Our target was a DUF3368 domain-containing protein from Cyanophyceae, with this sequence: MIVISDTSAITNLASINKLALLPLLYQQVIIPEAVYRELVDIEPPVPGSAEVQAASWLEVKLITNREVVERLQTEVRLDPGESEAIALVLELGADLLLIDERRGRAEADRLGIKITGLLGILVEAKR

We started from this nanobody, numbered sequentially along the chain: QVQLVESGGGLVQPGRSLRLSCAASGYTGIPKIMAWYRQAPGKQRELVASIGLLGSTDYADSVKGRFTISRDNGKNTVYLQMNSLKPEDTAVYYCNVRYRDYWGQGTQVTVSS

Structure prediction before any mutation:
Amino acid sequence: MIVISDTSAITNLASINKLALLPLLYQQVIIPEAVYRELVDIEPPVPGSAEVQAASWLEVKLITNREVVERLQTEVRLDPGESEAIALVLELGADLLLIDERRGRAEADRLGIKITGLLGILVEAKR
Amino acid sequence: QVQLVESGGGLVQPGRSLRLSCAASGYTGIPKIMAWYRQAPGKQRELVASIGLLGSTDYADSVKGRFTISRDNGKNTVYLQMNSLKPEDTAVYYCNVRYRDYWGQGTQVTVSS
């Protein structure tokens, strides 16, 4: 199972001290470089910044198809993290995208990408 | 404390090769993204190559096909194999933990007849 995350799912879980649910449910989560930058290269620090730098269950993967990212940014007006996350799903054939932002969710759905967000993660964890 | 130590620079003729190494110590865990930058005299520091924890890579257009970045996570070391060197590759090469303020002291690469 290949699980990719956008920034919003990580910061939302971290802000309620539930980031550990990600390795519990998915074992390993992949993020693109733009998402990693949004998490660690910002002042003041966002929730989860220190945790994602240390987490052995979080992998960062660099996008190879920049044309897809550029189309999502210019034609769909997605931000860099959302654009790279969706592009990485397509590149890897990922099974699930963790994303909470409305426009990113809508585009992922249009492309047939399976998505979930903070609420879906919490529901899945409650069994 | 985090320390990055570059090595492998030198003076070489055009068309030759060099291999740079950067050993990281004092970092908690394994850096997610490592990078090589370079700075030529009178120019701004520029990204040359970066590599993710799982080996995904990205290169500046000026070095694609000639340079190869790699890493050994067991040694916390990143490498830059530089082939077909040109005079315009002359610069101080720096190792960096991407998106963090951890830099080495640099190693000089000079490509000249």

Every structure and outcome here reflects a prediction model's view of the interface, and none was measured in a lab.

## Candidate 1: S50F+Y99W

The first candidate, S50F+Y99W, gave a loss in predicted affinity. In the binder's CDR3 loop, Tyr99 had rested against the target's Tyr36, Arg37, Val40 and Asp41, while Ser50 in CDR2 only grazed the target's Leu62. With both side chains enlarged, the model could not place the binder confidently. Crowding was a possible cause, at either position. The starting design stayed.

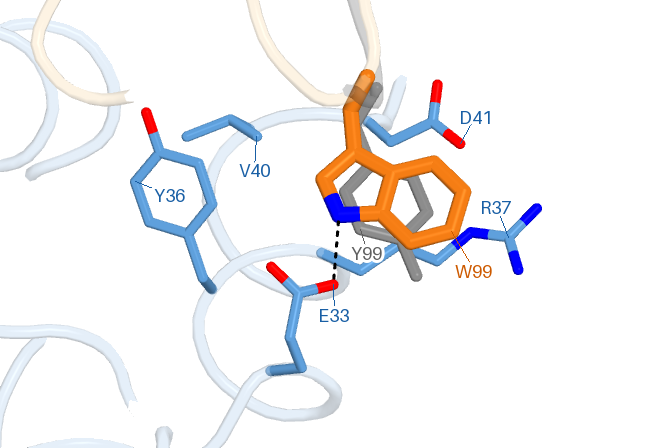
Here is Y99W beside the target's Glu33, Tyr36, Arg37, Val40 and Asp41, with the old side chain gray, the new one orange and the target's residues blue. In every panel, a dashed line is a polar contact in that particular model; only those that persist from model to model count as bonds in the text.

## Candidate 2: S50I+R100Y

What S50I+R100Y did to predicted binding, relative to the starting design, was reduce it sharply. It put a branched, greasy side chain near the target's Leu62 and removed the binder's Arg100, which had hydrogen-bonded to the target's Gln53. No reliable complex emerged, and either mutation could have been responsible.

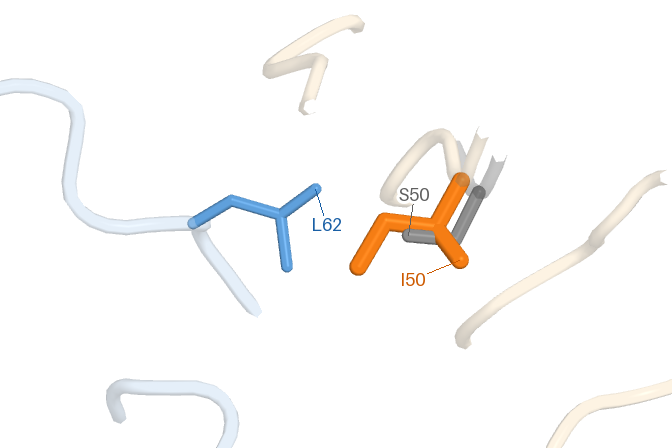
Here S50I appears next to the target's Leu62.

## Candidate 3: S56T

With S56T in place, the nanobody was expected to bind far worse. Its Ser56 had only brushed the target's Val60 and Lys61, yet an extra methyl group left the model unsure where the binder belonged. Such light contacts did not explain so large an effect.

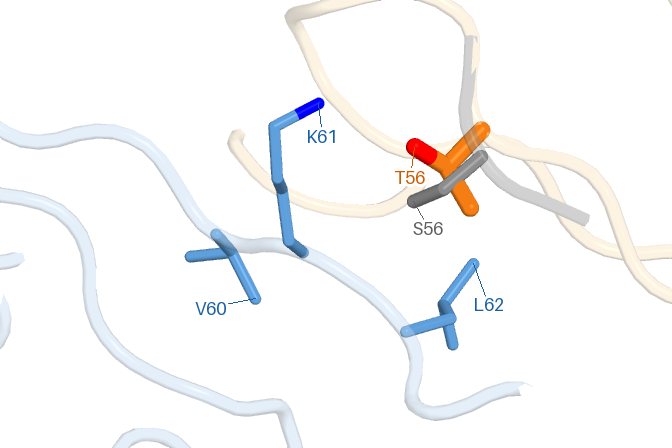
This is S56T with the target's Val60, Lys61 and Leu62.

## Candidate 4: S50T+S56E

For S50T+S56E, the computed effect on binding was strongly unfavorable. Both binder serines had sat lightly against the target stretch from Val60 to Leu62. You might imagine a glutamate pairing with the target's Lys61, but there was no dependable structure to support that idea.

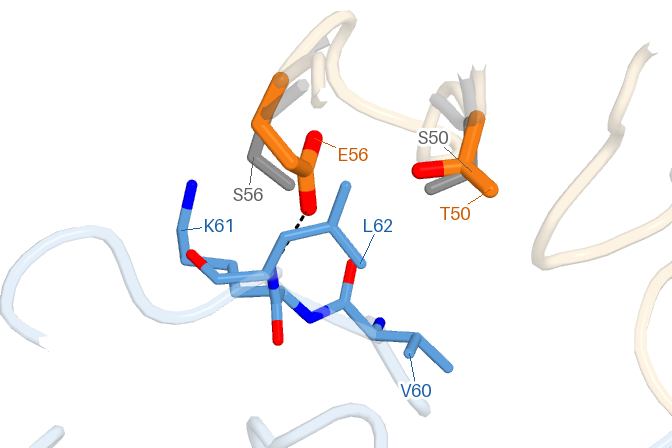
Both S50T and S56E are shown with the target's Val60, Lys61 and Leu62.

## Candidate 5: G52E

The G52E variant was predicted to be about as good a binder as the starting design. The binder's Gly52 had skimmed the target's Val60, whereas the glutamate packed against the target's Tyr36 and hydrogen-bonded to it. The whole nanobody sat differently, so this looked like a trade of one arrangement for a comparable one. We kept the starting design.

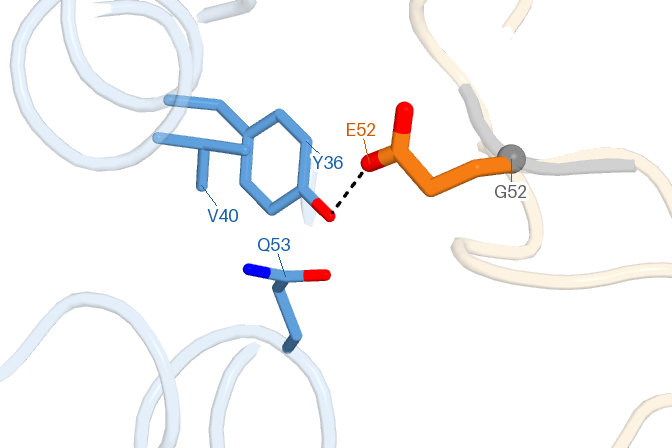
For G52E, the old binder is laid onto the new pose, near the target's Tyr36, Val40 and Gln53.

## Candidate 6: G52D+L53V+T57A

Next, G52D+L53V+T57A gave a gain in predicted affinity. Where glycine had offered little, the binder's Asp52 lay against the target's Lys61 and Leu62 and hydrogen-bonded to the Leu62 backbone. Nearby, the binder's Ser56 picked up a hydrogen bond to that same lysine. Binder position 53 gave up a faint contact with the target's Glu59, while position 57 acquired one with Leu62.

A short acidic side chain seemed well suited to a backbone amide beside a lysine, although the three mutations came together and had to share the credit. All were carried forward as the best design so far.

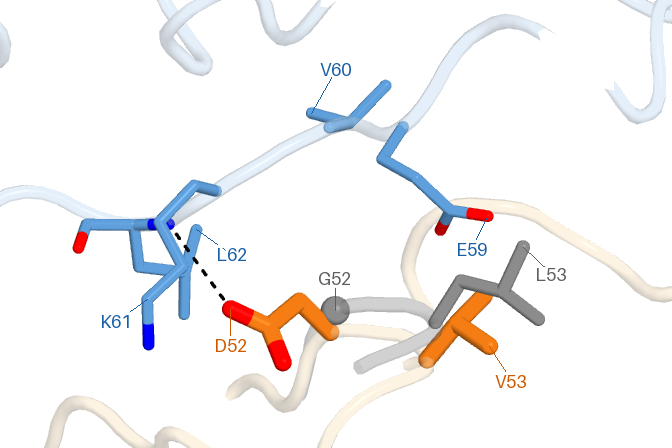
Here G52D and L53V appear with the target's Glu59, Val60, Lys61 and Leu62.

## Candidate 7: S50D+D52A

Relative to the best design so far, S50D+D52A greatly reduced modelled binding. The binder's Asp52 and its hold on the target's Lys61 and Leu62 were gone, and the nanobody moved. Its new Asp50 formed a salt bridge with the target's Arg110, and its Ala52 leaned on that arginine too. The new ion pair apparently could not make up for the arrangement left behind.

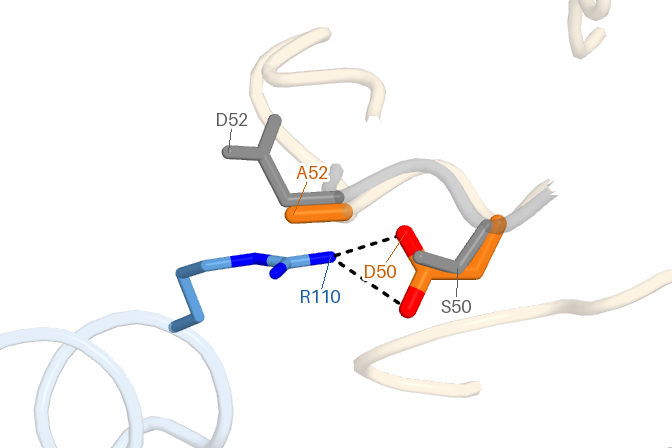
For S50D+D52A, the old binder is laid onto the new pose beside the target's Arg110.

## Candidate 8: Y99R

With Y99R, the nanobody was expected to bind much more weakly. Its Tyr99 had hydrogen-bonded to the target's Glu33 and nestled among Glu33, Tyr36, Arg37 and Asp41. Arginine might seem a match for those acids, but the model found no convincing placement. This patch probably suited a flat ring with a polar tip better than a flexible, charged chain.

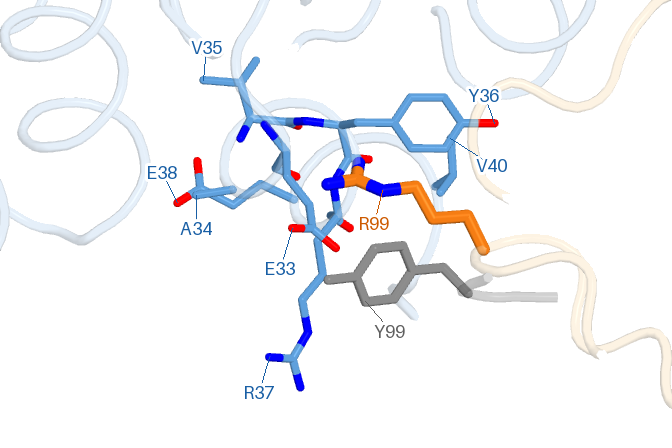
The Y99R variant is laid onto the earlier pose, near the target's Glu33, Tyr36, Arg37 and Val40.

## Candidate 9: K32I

The predicted effect of K32I on binding was very unfavorable. In CDR1, the binder's Lys32 had lain along the target's Tyr36 and Val60 while hydrogen-bonding to the backbone of Ala55 and Leu58. Lysine can do both because it carries an amine on a long hydrocarbon stem. Isoleucine lacked the reach and the amine, which may be why the binder had no clear position.

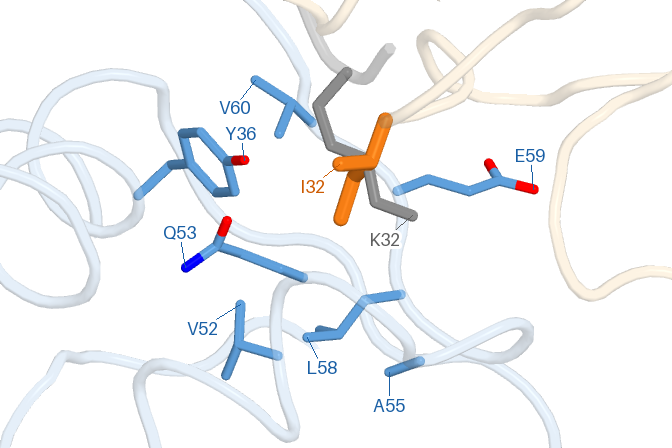
Here K32I is surrounded by target residues including Tyr36, Ala55, Leu58 and Val60.

## Candidate 10: D52N

The D52N variant was modelled as a far worse binder than the best design so far. Asparagine is nearly the same size as the aspartate that had engaged the target's Lys61 and Leu62, yet no trustworthy complex resulted. That suggested the negative charge, or the carboxylate's way of accepting hydrogen bonds, mattered in this version of the loop.

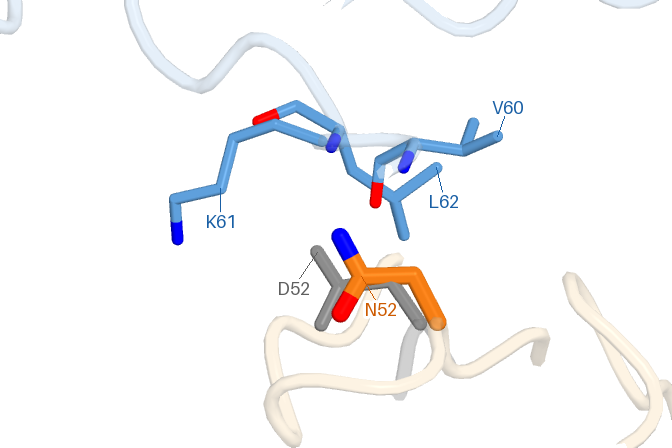
The D52N variant is laid onto the earlier pose, with the target's Val60, Lys61 and Leu62.

## Candidate 11: I33L+D58N

With I33L+D58N, predicted affinity rose. The binder's Ile33 had been resting on the target's Glu33 and Val60, and leucine kept those contacts while also reaching Tyr36 and Leu62. At binder position 58, aspartate had hardly met the target's Leu62, but asparagine settled against it.

Leucine's different branching may have fitted the surface better, and a neutral amide may have been easier to hold beside a hydrophobic residue. Neither mutation was tested alone, and both joined the best design so far.

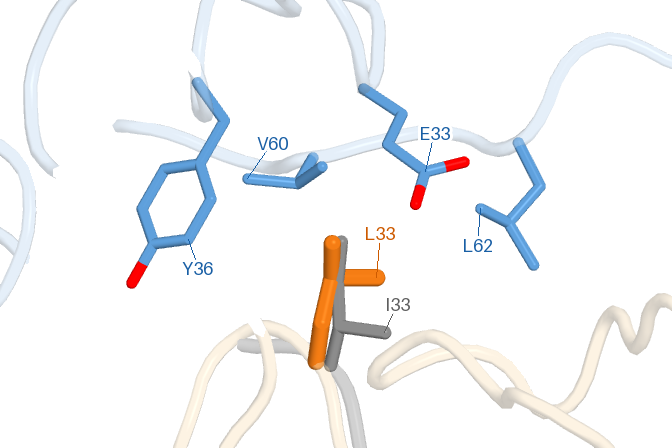
This is I33L among the target's Glu33, Tyr36, Val60 and Leu62.

## Candidate 12: K32V

What K32V did to predicted binding was cut it severely, leaving the binder's placement uncertain. Like isoleucine, valine had no way to reproduce the lysine's hydrogen bonds to the target backbone at Ala55 and Leu58. Together, these results suggested that a short hydrophobic side chain was not enough here.

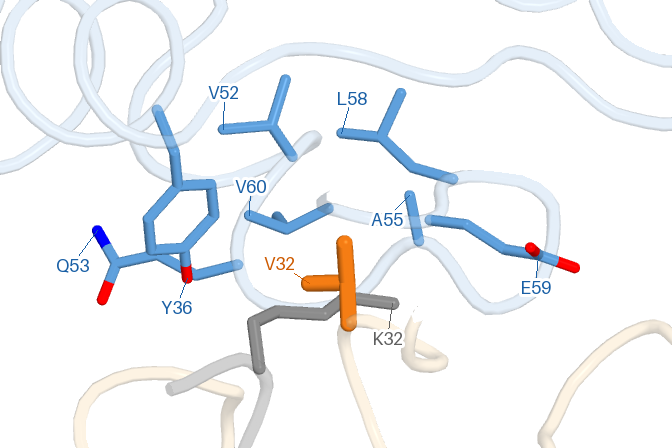
Here K32V is shown with target residues including Tyr36, Ala55, Leu58 and Val60.

## Candidate 13: L54R

With L54R in place, the nanobody was expected to bind far better. Its Leu54 had been making no consistent contact, but arginine stretched along the target's Glu59 and Lys61 and formed a salt bridge with Glu59. Length and positive charge together had plausibly put an idle position to work.

Elsewhere, compared with candidate 11, the binder's Asp52 and Tyr99 gained packing against the target's Lys61 and Val40 respectively, while its Arg100 eased off the target's Gln53. This became the best design so far.

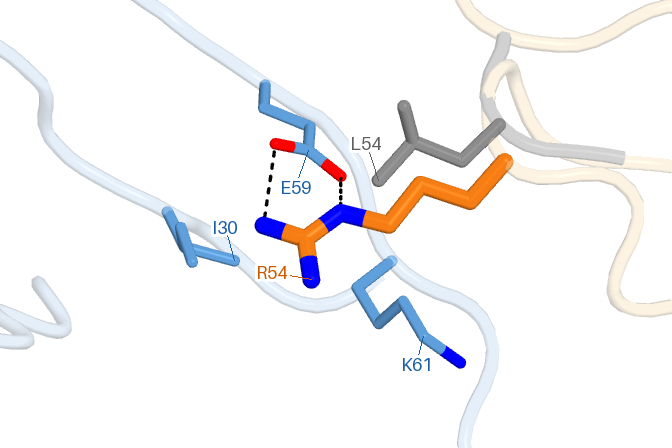
This is L54R with the target's Ile30, Glu59 and Lys61.

## Candidate 14: R98F+Y99G

For R98F+Y99G, the computed effect on binding was heavily unfavorable. The binder's Arg98 had formed a salt bridge with the target's Glu33, and its Tyr99 had hydrogen-bonded to that same glutamate while covering the neighboring helix surface. With both the charge and the tyrosine ring removed, the model could not settle on a complex, and their separate costs remained unknown.

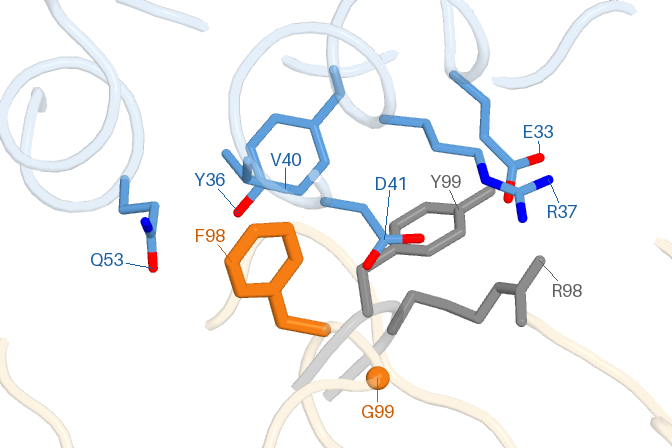
The R98F+Y99G variant is laid onto the earlier pose, near the target's Glu33, Tyr36, Arg37 and Val40.

## Candidate 15: S50D

On its own, S50D made a far worse predicted binder than the best design so far. The light touch of the binder's Ser50 on the target's Leu62 gave way to a different binding arrangement. Its Asp50 again paired with the target's Arg110, this time close to the like-charged Glu107, which may have repelled it. So S50D was enough to displace the nanobody even with its Asp52 intact.

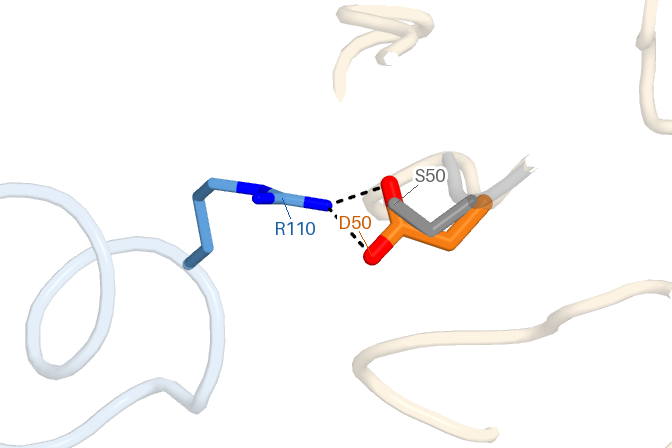
For S50D, the old binder is laid onto the new pose by the target's Arg110.

## Candidate 16: S50A+D52K+Y99R

Then S50A+D52K+Y99R gave a large loss in predicted affinity, with no credible complex. By now the binder's Asp52 had a salt bridge to the target's Lys61, so a lysine there could have turned attraction into repulsion. However, Y99R had already been costly alone, and we could not separate out the effect of either D52K or S50A.

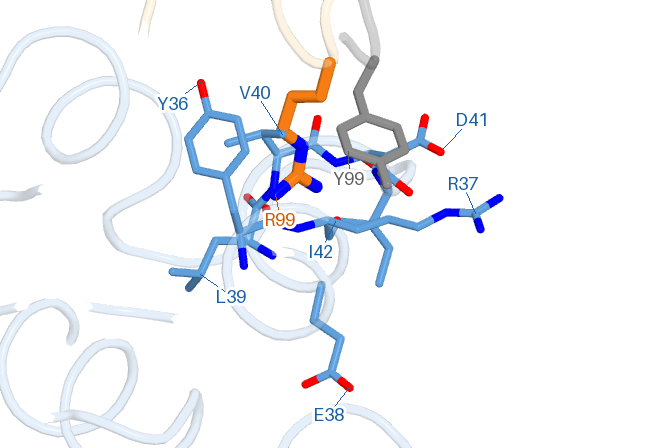
This variant is laid onto the earlier pose, showing Y99R near the target's Tyr36, Arg37, Val40 and Asp41.

## Candidate 17: Y27R+Y99N+R100D

Compared with the best design so far, Y27R+Y99N+R100D reduced modelled binding drastically, and the docking became unreliable. The binder's Tyr27 had only glanced off the target's Gln53, and its Arg100 off Val40 and Gln53. Losing the broad contact of its Tyr99 was the natural suspect, although the two charge changes could also have contributed.

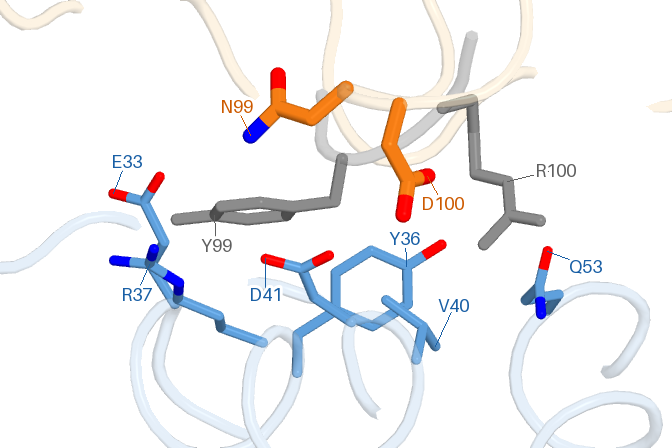
This variant is laid onto the earlier pose, showing Y99N and R100D with the target's Glu33, Tyr36, Val40 and Gln53.

## Candidate 18: Y99S

With Y99S, the nanobody was expected to bind far less well, and the model could not position it with confidence. Serine kept a hydroxyl but lacked the ring that had carried it to the target's Glu33 and covered Tyr36, Arg37, Val40 and Asp41. A hydroxyl alone seemed to be no substitute.

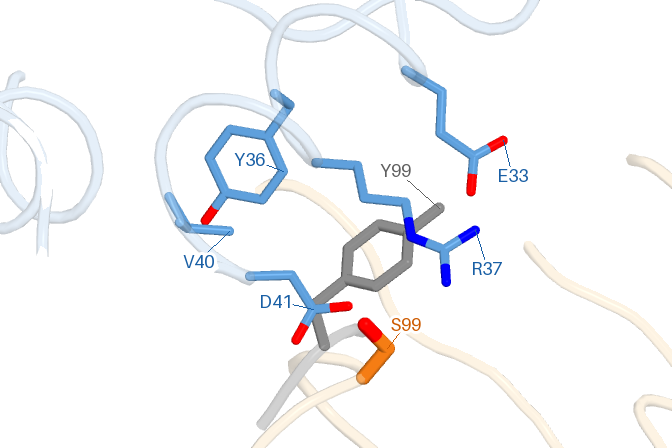
The Y99S variant is laid onto the earlier pose, with the target's Glu33, Tyr36, Arg37, Val40 and Asp41.

## What the predictions favored

The best design overall was candidate 13, which carried I33L+G52D+L53V+L54R+T57A+D58N. Its interface was modelled with confidence, and it was predicted to bind far better than the starting nanobody.

This was its sequence: QVQLVESGGGLVQPGRSLRLSCAASGYTGIPKLMAWYRQAPGKQRELVASIDVRGSANYADSVKGRFTISRDNGKNTVYLQMNSLKPEDTAVYYCNVRYRDYWGQGTQVTVSS

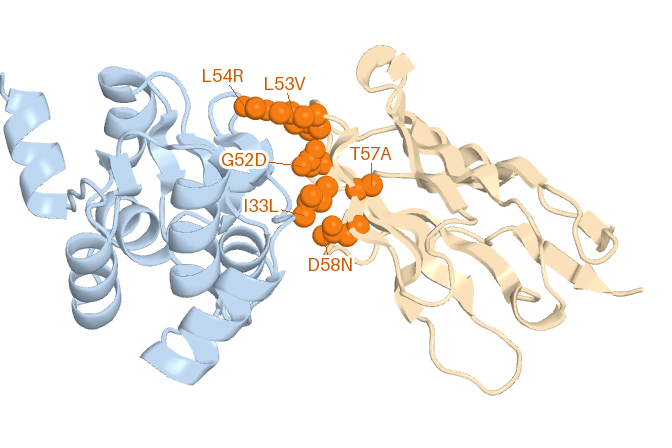
Here is the whole final complex, with the target pale blue, the binder pale orange and the side chains that differ from the start as orange spheres.

So what did this target want from a binder? Along the target's strand and loop from Glu59 to Leu62, the predictions favored complementary charges in CDR2. The binder's long, positive Arg54 paired with the target's Glu59, and was the only improvement traced to a single mutation. Its short, negative Asp52 paired with the target's Lys61 and hydrogen-bonded to the Leu62 backbone. Around them, the binder's Ser56 hydrogen-bonded to Lys61, its neutral Asn58 rested on Leu62, and its Val53 ended up against Glu59.

Between that strand and the target's helix, the predictions favored keeping the binder's Lys32, for its packing and its hydrogen bonds to the backbone, alongside a hydrophobic Leu33. On the helix itself, they favored the binder's Tyr99, with its ring against the surface and its hydroxyl at the target's Glu33, where the binder's Arg98 added a salt bridge.

The predictions argued against short hydrophobic residues at binder position 32, against neutralizing its Asp52, and against replacing its Tyr99. They also favored leaving the binder's Ser50 and Ser56 alone. Those serines began with only the lightest contacts, yet every candidate that changed either one was predicted to bind worse.